User: The target is a DUF222 domain-containing protein from Microbacterium, possibly just one domain: MTTIDQRCADILAPATELLAATVSAGFNQTGIPSALEAARELRAVLAQGTDGISSDTYLDWHATADDMLESMIRELEQGDPVAARKILTDPRLGLHKLTIACAGMPGW

The starting antibody Fv is: VH: QVQLKQSGPGLVQPSQSLSITCTVSGFALILSTIHWVRQSPGKGLEWLGVIEIFDPTSYNTPFTSRLSINKDNSKSQVFFKMNSLQSNDTAIYYCARHHNADKGVFHYWGQGTLVTVSA VL: DILLTQSPVILSVSPGERVSFSCRASQSISNNLHWYQQRTNGSPRLLIKYASTLMDGIPSRFSGSGSGTDFTLSINSVESEDIADYYCQQGYEQPYTFGAGTKLELK

The predicted pose of the binder on its target:
């Protein structure tokens, strides 16, 4: 069982790393390996499931988050970090709802 | 703990530029939205603009031609620059942060930077 | 731009009295009205968000009410530490705007 507080604590580092690496990869291709690693780490946290999580905002984000990350990974593997960043920063499907769900928690 | 720390006070000559750095801690700037607000005797508290989580900026209309807000996420710093200052720009300038769930609510404020534009 | 009109300009009260601060918006802003306290030489401090939600760490003597265009901040028993300026702020739409403030003083 995971509370929303614990999930936000677990997601913070991989989400932060994913954003930072994806921005870096957009300036040059050397950031792609780091972005791929961060995306895969974030997927691993999501794979733990949602038992105990009662935040509707988080659950709404979670429901499509793995598909979003898979699409990002595909763009990164094709050498297109700009497209990957657009997926990650999409206001409907990207990380924005996660930042809302975790707002006010340590580090967020 | 969340903190927003601003660079110190400034004396600016008319027509010159103002630069303020807001250094943040206790949260990841890359995941955050930072606003700027000033407080002057003439107009009280006045929202100036915002730099959002993914870098888009919005500026209050009177300032669009002379204000720029930028950030360096790796240094946890937000940079405020305003050009062409005049005496009515004398004010205390604040950076402020909202929780992303609460757009338009200013949960945390920097300590303020007093800017005096000399006559 | 949404105008917020605060009244009165100054409230002079004795310790222990109940006080109310008024904020009126030039158009409906639903519950998107937030209240701040600012002590001398201090930064604004969020007291109440969304008209009535008291922030953690704010004394329970503070309360807020209203929706639409008319909003009220209340202190049910004023203490000396409450001496400050009080501002309302709308978060309904950019540009976000503030009222001109109400000064609370003890007398």
């Amino acid at each position: 069982m995971t509370t929303i507080d614990q999930r936000c604590a677990d997601i913070l580092a991989p989400a932060t790393e994913l954003l930072a690496a994806t921005v870096s990869a957009g300036f040059n291709q050397t950031g792609i390996p780091s972005a791929l690693e961060a995306a895969r780490e974030l997927r691993a946290v999501l794979a733990q499931g949602t038992d105990g999580i009662s935040s509707d905002t988080y659950l709404d984000w979670h429901a499509t988050a793995d598909d979003m990350l898979e699409s990002m990974i595909r763009e990164l593997e094709q050498g297109d970090p700009v497209a990957a960043r657009k997926i990650l920063t999409d206001p409907r499907l990207g990380l924005h709802k996660l930042t809302i769900a975790c707002a006010g928690m340590p580090g967020w | 703990q969340v903190q927003l720390k601003q660079s110190g006070p400034g004396l600016v000559q008319p027509s010159q530029s103002l630069s303020i750095t807001c250094t943040v801690s206790g949260f990841a700037l890359i995941l955050s939205t930072i606003h700027w607000v000033r407080q002057s005797p003439g107009k009280g508290l006045e929202w100036l603009g915002v730099i959002e989580i993914f870098d888009p900026t919005s500026y209050n209309t009177p300032f669009t031609s002379r204000l720029s807000i930028n950030k360096d996420n790796s240094k946890s710093q937000v940079f405020f620059k305003m050009n062409s200052l005049q005496s009515n720009d004398t004010a205390i300038y604040y950076c402020a942060r909202h929780h992303n769930a609460d757009k338009g609510v200013f949960h945390y404020w920097g300590q303020g930077t007093l800017v005096t534009v000399s006559a | 731009d949404i105008l917020l009109t605060q009244s009165p300009v100054i409230l002079s009260v004795s310790p222990g009295e109940r006080v109310s601060f008024s904020c009126r918006a030039s158009q409906s802003i639903s519950n998107n009205l937030h209240w701040y306290q600012q002590r001398t030489n201090g930064s604004p401090r969020l007291l109440i968000k969304y008209a009535s939600t008291l922030m953690d760490g704010i004394p329970s003597r503070f309360s807020g009410s209203g929706s639409g265009t008319d909003f009220t901040l209340s202190i049910n028993s004023v203490e000396s530490e409450d001496i400050a300026d009080y501002y309302c702020q709308q978060g309904y739409e950019q540009p976000y705007t503030f009222g001109a403030g109400t000064k609370l003083e003890l007398k």

Where do they meet?

Expert: The heavy-chain loops cover a largely hydrophobic, helical patch around target Leu19, Thr89 and Thr99, and reach the loop ending in Trp108. H: and L: mark the antibody's heavy and light chains, each numbered sequentially; unprefixed residues are the target's. All structures and binding effects here are computed, not measured.

User: What does H:H99L do?

Expert: This swap is predicted to improve binding and is kept. In CDR-H3, H:His99 lies against Ala103 and Gly104, while leucine touches only Gly104. A nonpolar side chain may suit this spot, but the contacts alone don't explain the gain.

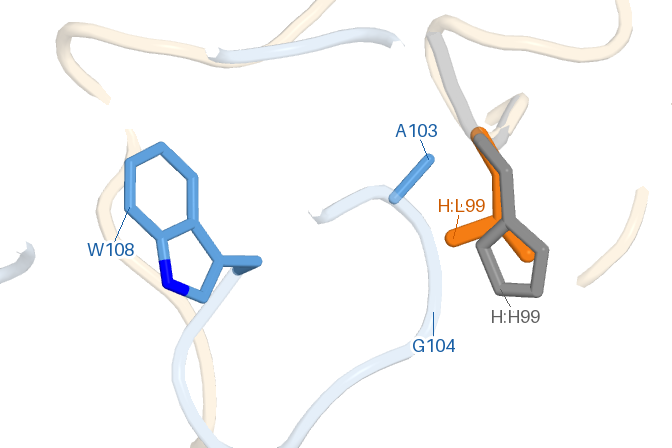
H:H99L near Ala103, Gly104 and Trp108, with the old side chain gray, the new one orange and target residues blue. Dashes in these pictures mark polar contacts in a single prediction; some don't hold up in repeat predictions, and the text doesn't count them.

User: And H:I30L?

Expert: It is predicted to impair binding severely. H:Ile30 in CDR-H1 rests on Leu19 and Ala20, and the mutant has no reliable docking. Since leucine is similarly hydrophobic, isoleucine's branching near the backbone probably matters.

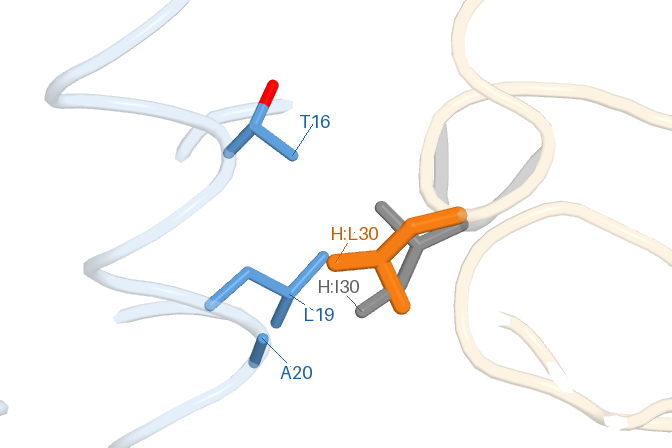
H:I30L beside Thr16, Leu19 and Ala20.

User: What about H:F54S with H:R97A?

Expert: Together they are predicted to impair binding greatly, leaving the complex uncertain. The swaps remove a CDR-H2 ring that covers Leu19 and Thr89, and a CDR-H3 arginine that hydrogen-bonds to the Trp108 backbone. Either loss could be responsible.

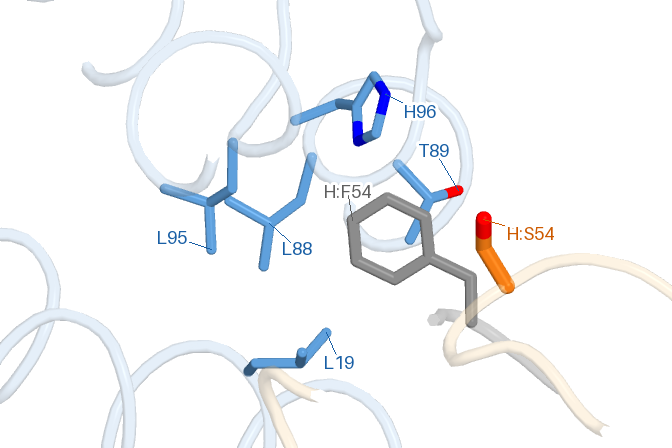
H:F54S, overlaid on the earlier design's pose, near Leu19, Thr89 and His96.

User: How do H:L31F, H:I53L and H:F54L fare together?

Expert: This mutant is predicted to impair binding. H:Phe31 keeps leucine's contacts with Thr99 and Trp108 and adds Leu12, Ala15, Thr16, Leu19 and Leu95. However, position H:53 leaves Thr99 and only grazes Leu19, while H:Leu54 meets Leu19 and Thr89 with less bulk than the ring. Broader contact at one position doesn't guarantee a better design.

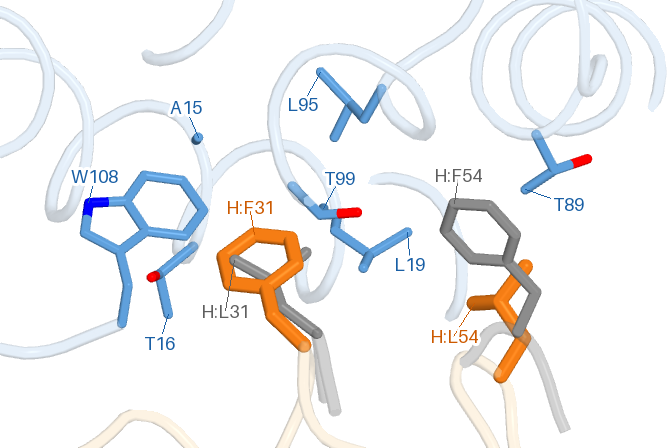
H:L31F and H:F54L among Thr16, Leu19, Thr89, Thr99 and Trp108.

User: What happens with H:I53H?

Expert: The swap is predicted to impair binding sharply. H:Ile53 in CDR-H2 leans on Thr99, and histidine yields no dependable pose. A flat, polar ring may be a poor substitute for that aliphatic contact.

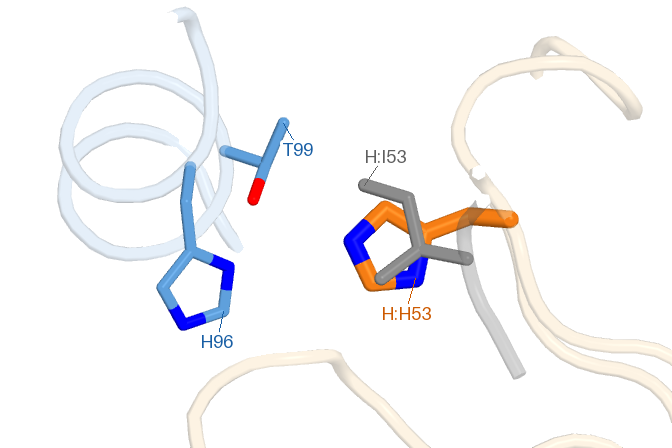
H:I53H next to His96 and Thr99.

User: And H:R97G?

Expert: Glycine is predicted to impair binding heavily, with no settled placement. It removes the side chain that bonds to the Trp108 backbone and may also loosen the base of CDR-H3.

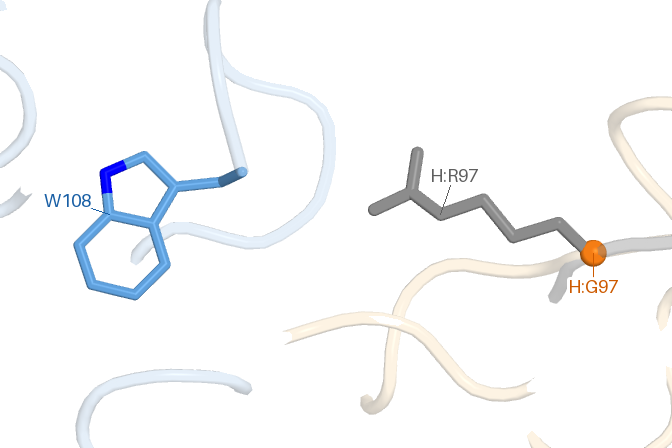
H:R97G near Trp108, superimposed on the earlier design's pose.

User: What does H:F27G do?

Expert: It is predicted to impair binding drastically, and the docking becomes unreliable. H:Phe27 only brushes Gly107 and Trp108, so direct contact explains little. Its ring may instead support the shape of CDR-H1.

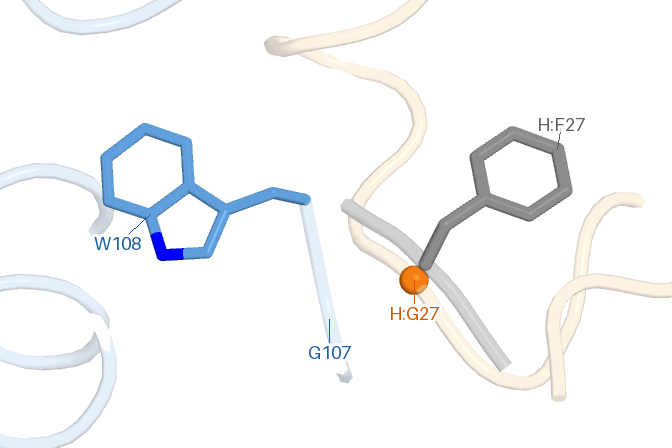
H:F27G beside Gly107 and Trp108.

User: How about H:I53D?

Expert: Aspartate is predicted to impair binding. It trades packing against Thr99 for a hydrogen bond to His96, while H:Phe54 gains Leu95 and H:Ile30 loses Ala20. The bond apparently doesn't repay putting a charge in place of a hydrophobic contact.

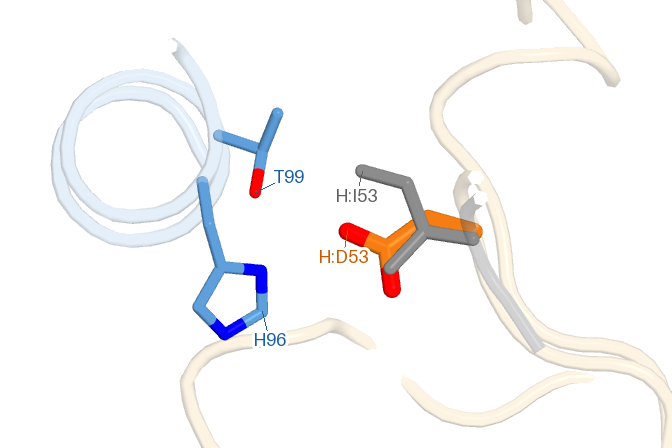
H:I53D with His96 and Thr99.

User: And H:D55I plus H:L99F?

Expert: The pair is predicted to impair binding badly, giving no trustworthy complex. H:Asp55, salt-bridged to Arg85 at the start, barely reaches it in the best design so far, and H:Leu99 sits against Gly104. Lost charge or a crowding ring could be the cause.

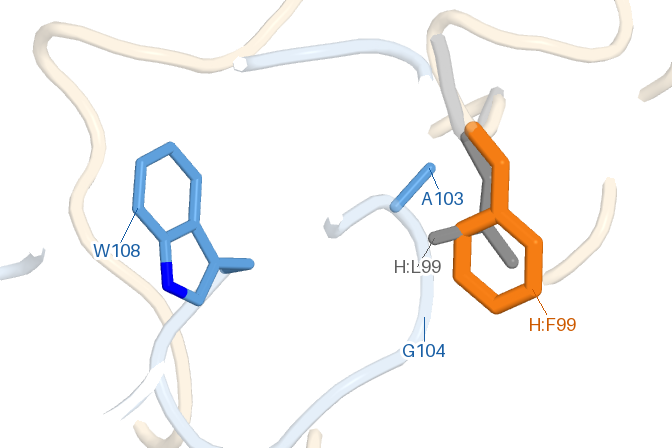
H:L99F near Ala103, Gly104 and Trp108.

User: What about H:A28D, H:I30Q and H:L99V?

Expert: Combined, they are predicted to impair binding severely, and the pose is uncertain. They put a charge beside the backbone hydrogen bond from H:Ala28 to Gly107, a polar group where H:Ile30 meets Leu19 and Ala20, and a shorter side chain by Gly104. Their effects can't be separated.

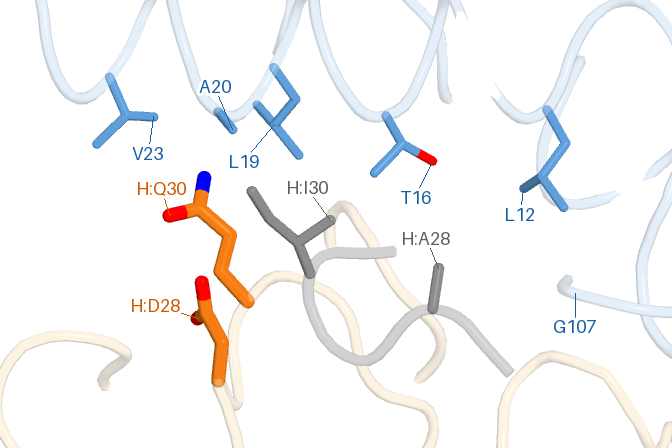
H:I30Q and H:A28D near Leu19, Ala20 and Gly107.

User: How does H:R97V fare?

Expert: Valine is predicted to impair binding greatly, without a credible docking. Its side chain cannot make arginine's hydrogen bond to Trp108. Taken with glycine, this suggests that modest bulk can't replace arginine's reach and polar tip.

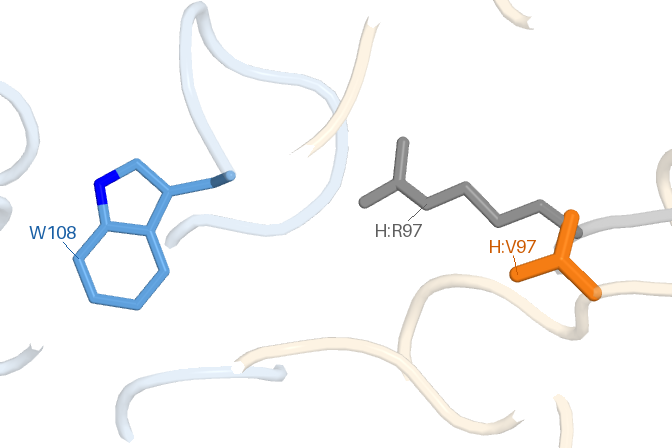
H:R97V beside Trp108.

User: What do H:L31F, H:I53L and H:P56E give?

Expert: This mutant is predicted to improve binding and becomes the best design so far. H:Phe31 holds Thr99 and Trp108 while spreading over Leu12, Ala15, Thr16 and Leu19. H:Leu53 adds His96 to the Thr99 contact, and neither residue at H:56 steadily touches the target.

The earlier mutant sharing the first two swaps had H:F54L instead of H:P56E. Keeping the H:54 ring may make the difference, though an indirect effect of glutamate is also possible.

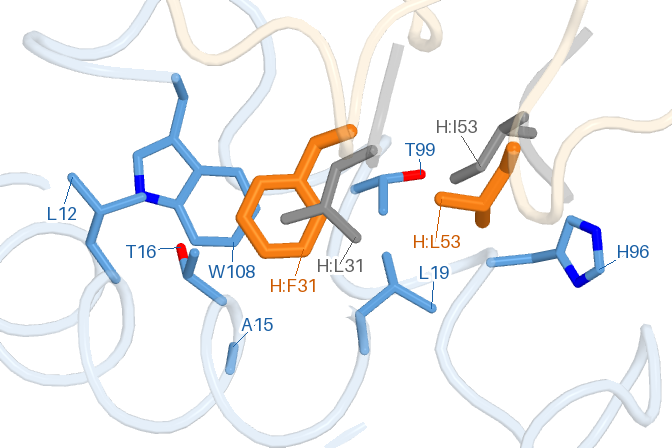
H:L31F and H:I53L against Leu12, Leu19, His96, Thr99 and Trp108.

User: And H:L53T?

Expert: Threonine is predicted to impair binding sharply. Leucine presses against His96 and Thr99, whereas the shorter, more polar residue scarcely reaches Thr99, probably leaving that surface poorly covered.

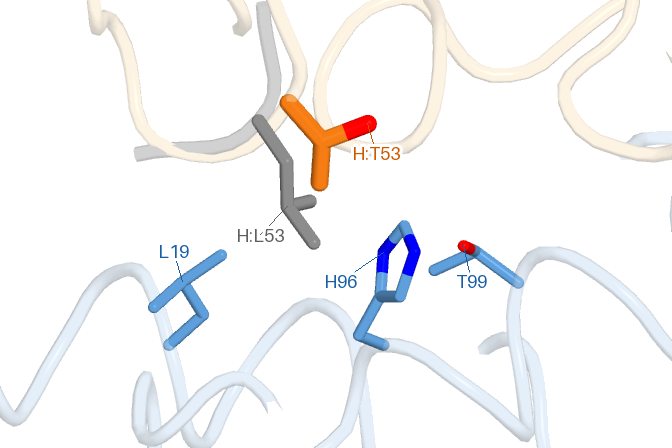
H:L53T near Leu19, His96 and Thr99.

User: What about H:F54Y?

Expert: Tyrosine is predicted to improve binding, so it is carried forward. The ring retains Leu19, Thr89 and His96 and adds Leu95, which H:Leu53 now contacts too. H:Tyr54 also hydrogen-bonds to the backbones of Leu88 and Leu95. Its hydroxyl likely provides a polar anchor without sacrificing aromatic packing.

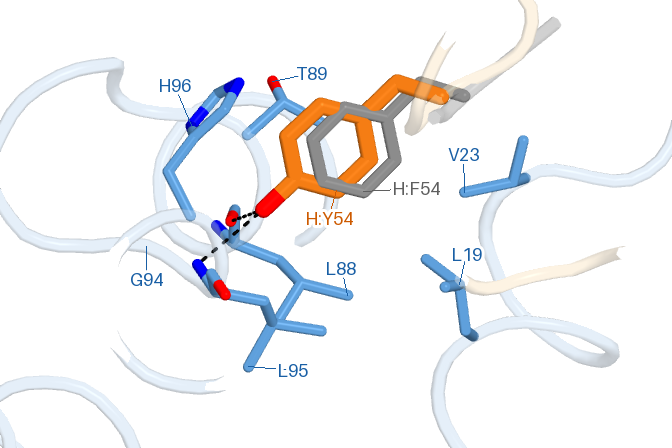
H:F54Y among Leu19, Leu88, Thr89, Leu95 and His96.

User: And H:S32A with H:E52K?

Expert: These swaps are predicted to improve binding, and both stay. H:Ser32 skims Trp108, but alanine has no consistent target contact, nor does either residue at H:52. The contacts don't explain the gain; loop shape or overall charge might contribute.

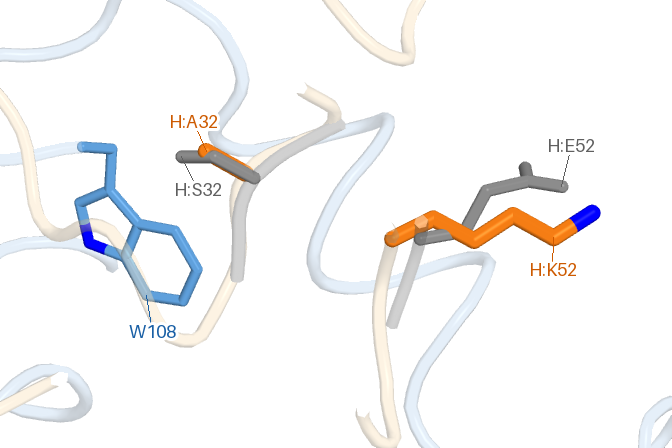
H:S32A and H:E52K, shown with Trp108.

User: How do H:R97Y and H:N100Q fare?

Expert: Together they are predicted to impair binding heavily. H:Tyr97 still bonds to the Trp108 backbone. H:Gln100 keeps asparagine's packing on Thr99 and Ile100 but loses its hydrogen bond to Thr99. Elsewhere, H:Leu99 gains Ala103, H:Phe27 loses Trp108 and H:Tyr54 loses Val23. Either swap could be disturbing the fit, so preserving the Trp108 bond is not enough.

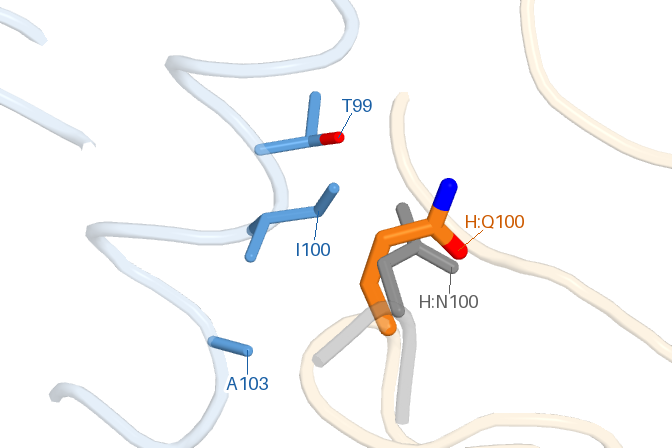
H:N100Q beside Thr99, Ile100 and Ala103.

User: What does H:L53Q do?

Expert: Glutamine is predicted to impair binding greatly. Leucine nestles against Leu95, His96 and Thr99, while glutamine only grazes the last two. H:Leu99 gains Gly104, but H:Tyr54 loses its bond to Leu95 and H:Asn100 its packing on Thr99. A polar residue here seems to unsettle its neighbors too.

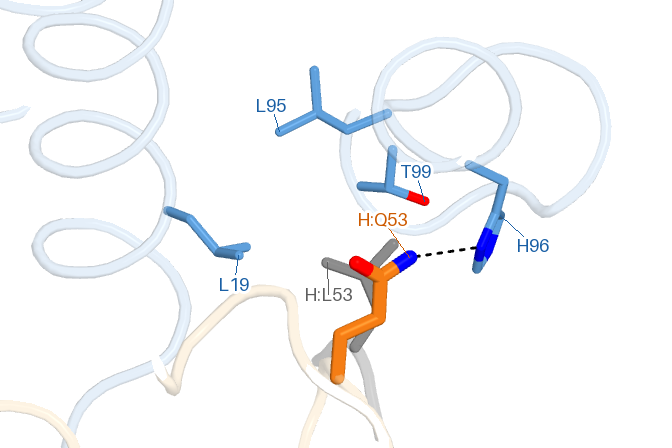
H:L53Q near Leu19, Leu95, His96 and Thr99.

User: Which design is best overall?

Expert: It carries H:L31F, H:S32A, H:E52K, H:I53L, H:F54Y, H:P56E and H:H99L, with the light chain unchanged. Its interface is modelled with confidence, and it is predicted to improve binding greatly over the start.

Its sequence is: VH: QVQLKQSGPGLVQPSQSLSITCTVSGFALIFATIHWVRQSPGKGLEWLGVIKLYDETSYNTPFTSRLSINKDNSKSQVFFKMNSLQSNDTAIYYCARHLNADKGVFHYWGQGTLVTVSA VL: DILLTQSPVILSVSPGERVSFSCRASQSISNNLHWYQQRTNGSPRLLIKYASTLMDGIPSRFSGSGSGTDFTLSINSVESEDIADYYCQQGYEQPYTFGAGTKLELK

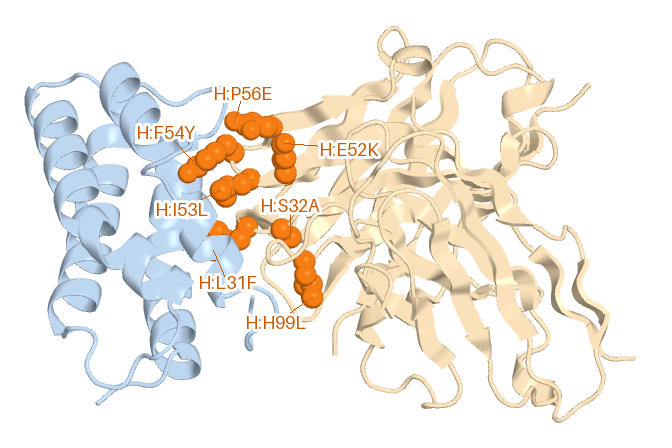
The final complex, with the target pale blue, the antibody pale orange and side chains that differ from the start as orange spheres.

User: What does this target want from a binder?

Expert: The predictions favor hydrophobic coverage of the helices, secured by a few hydrogen bonds. That means isoleucine at H:30 against Leu19 and Ala20, an aliphatic residue at H:53 over Leu95, His96 and Thr99, and tyrosine at H:54 reaching the Leu88 and Leu95 backbones. Phenylalanine at H:31 spans the surface from Leu12 to Trp108, although its benefit is never isolated.

Around the target's terminal loop, they favor keeping H:Phe27 and H:Arg97 at Trp108, the H:Ala28 backbone bond to Gly107, and leucine over histidine at H:99. Nearby, H:Asn100 supplies a hydrogen bond to Thr99.

They argue against polar or charged residues at H:53, small replacements at H:27 or H:97, and even the conservative change to leucine at H:30.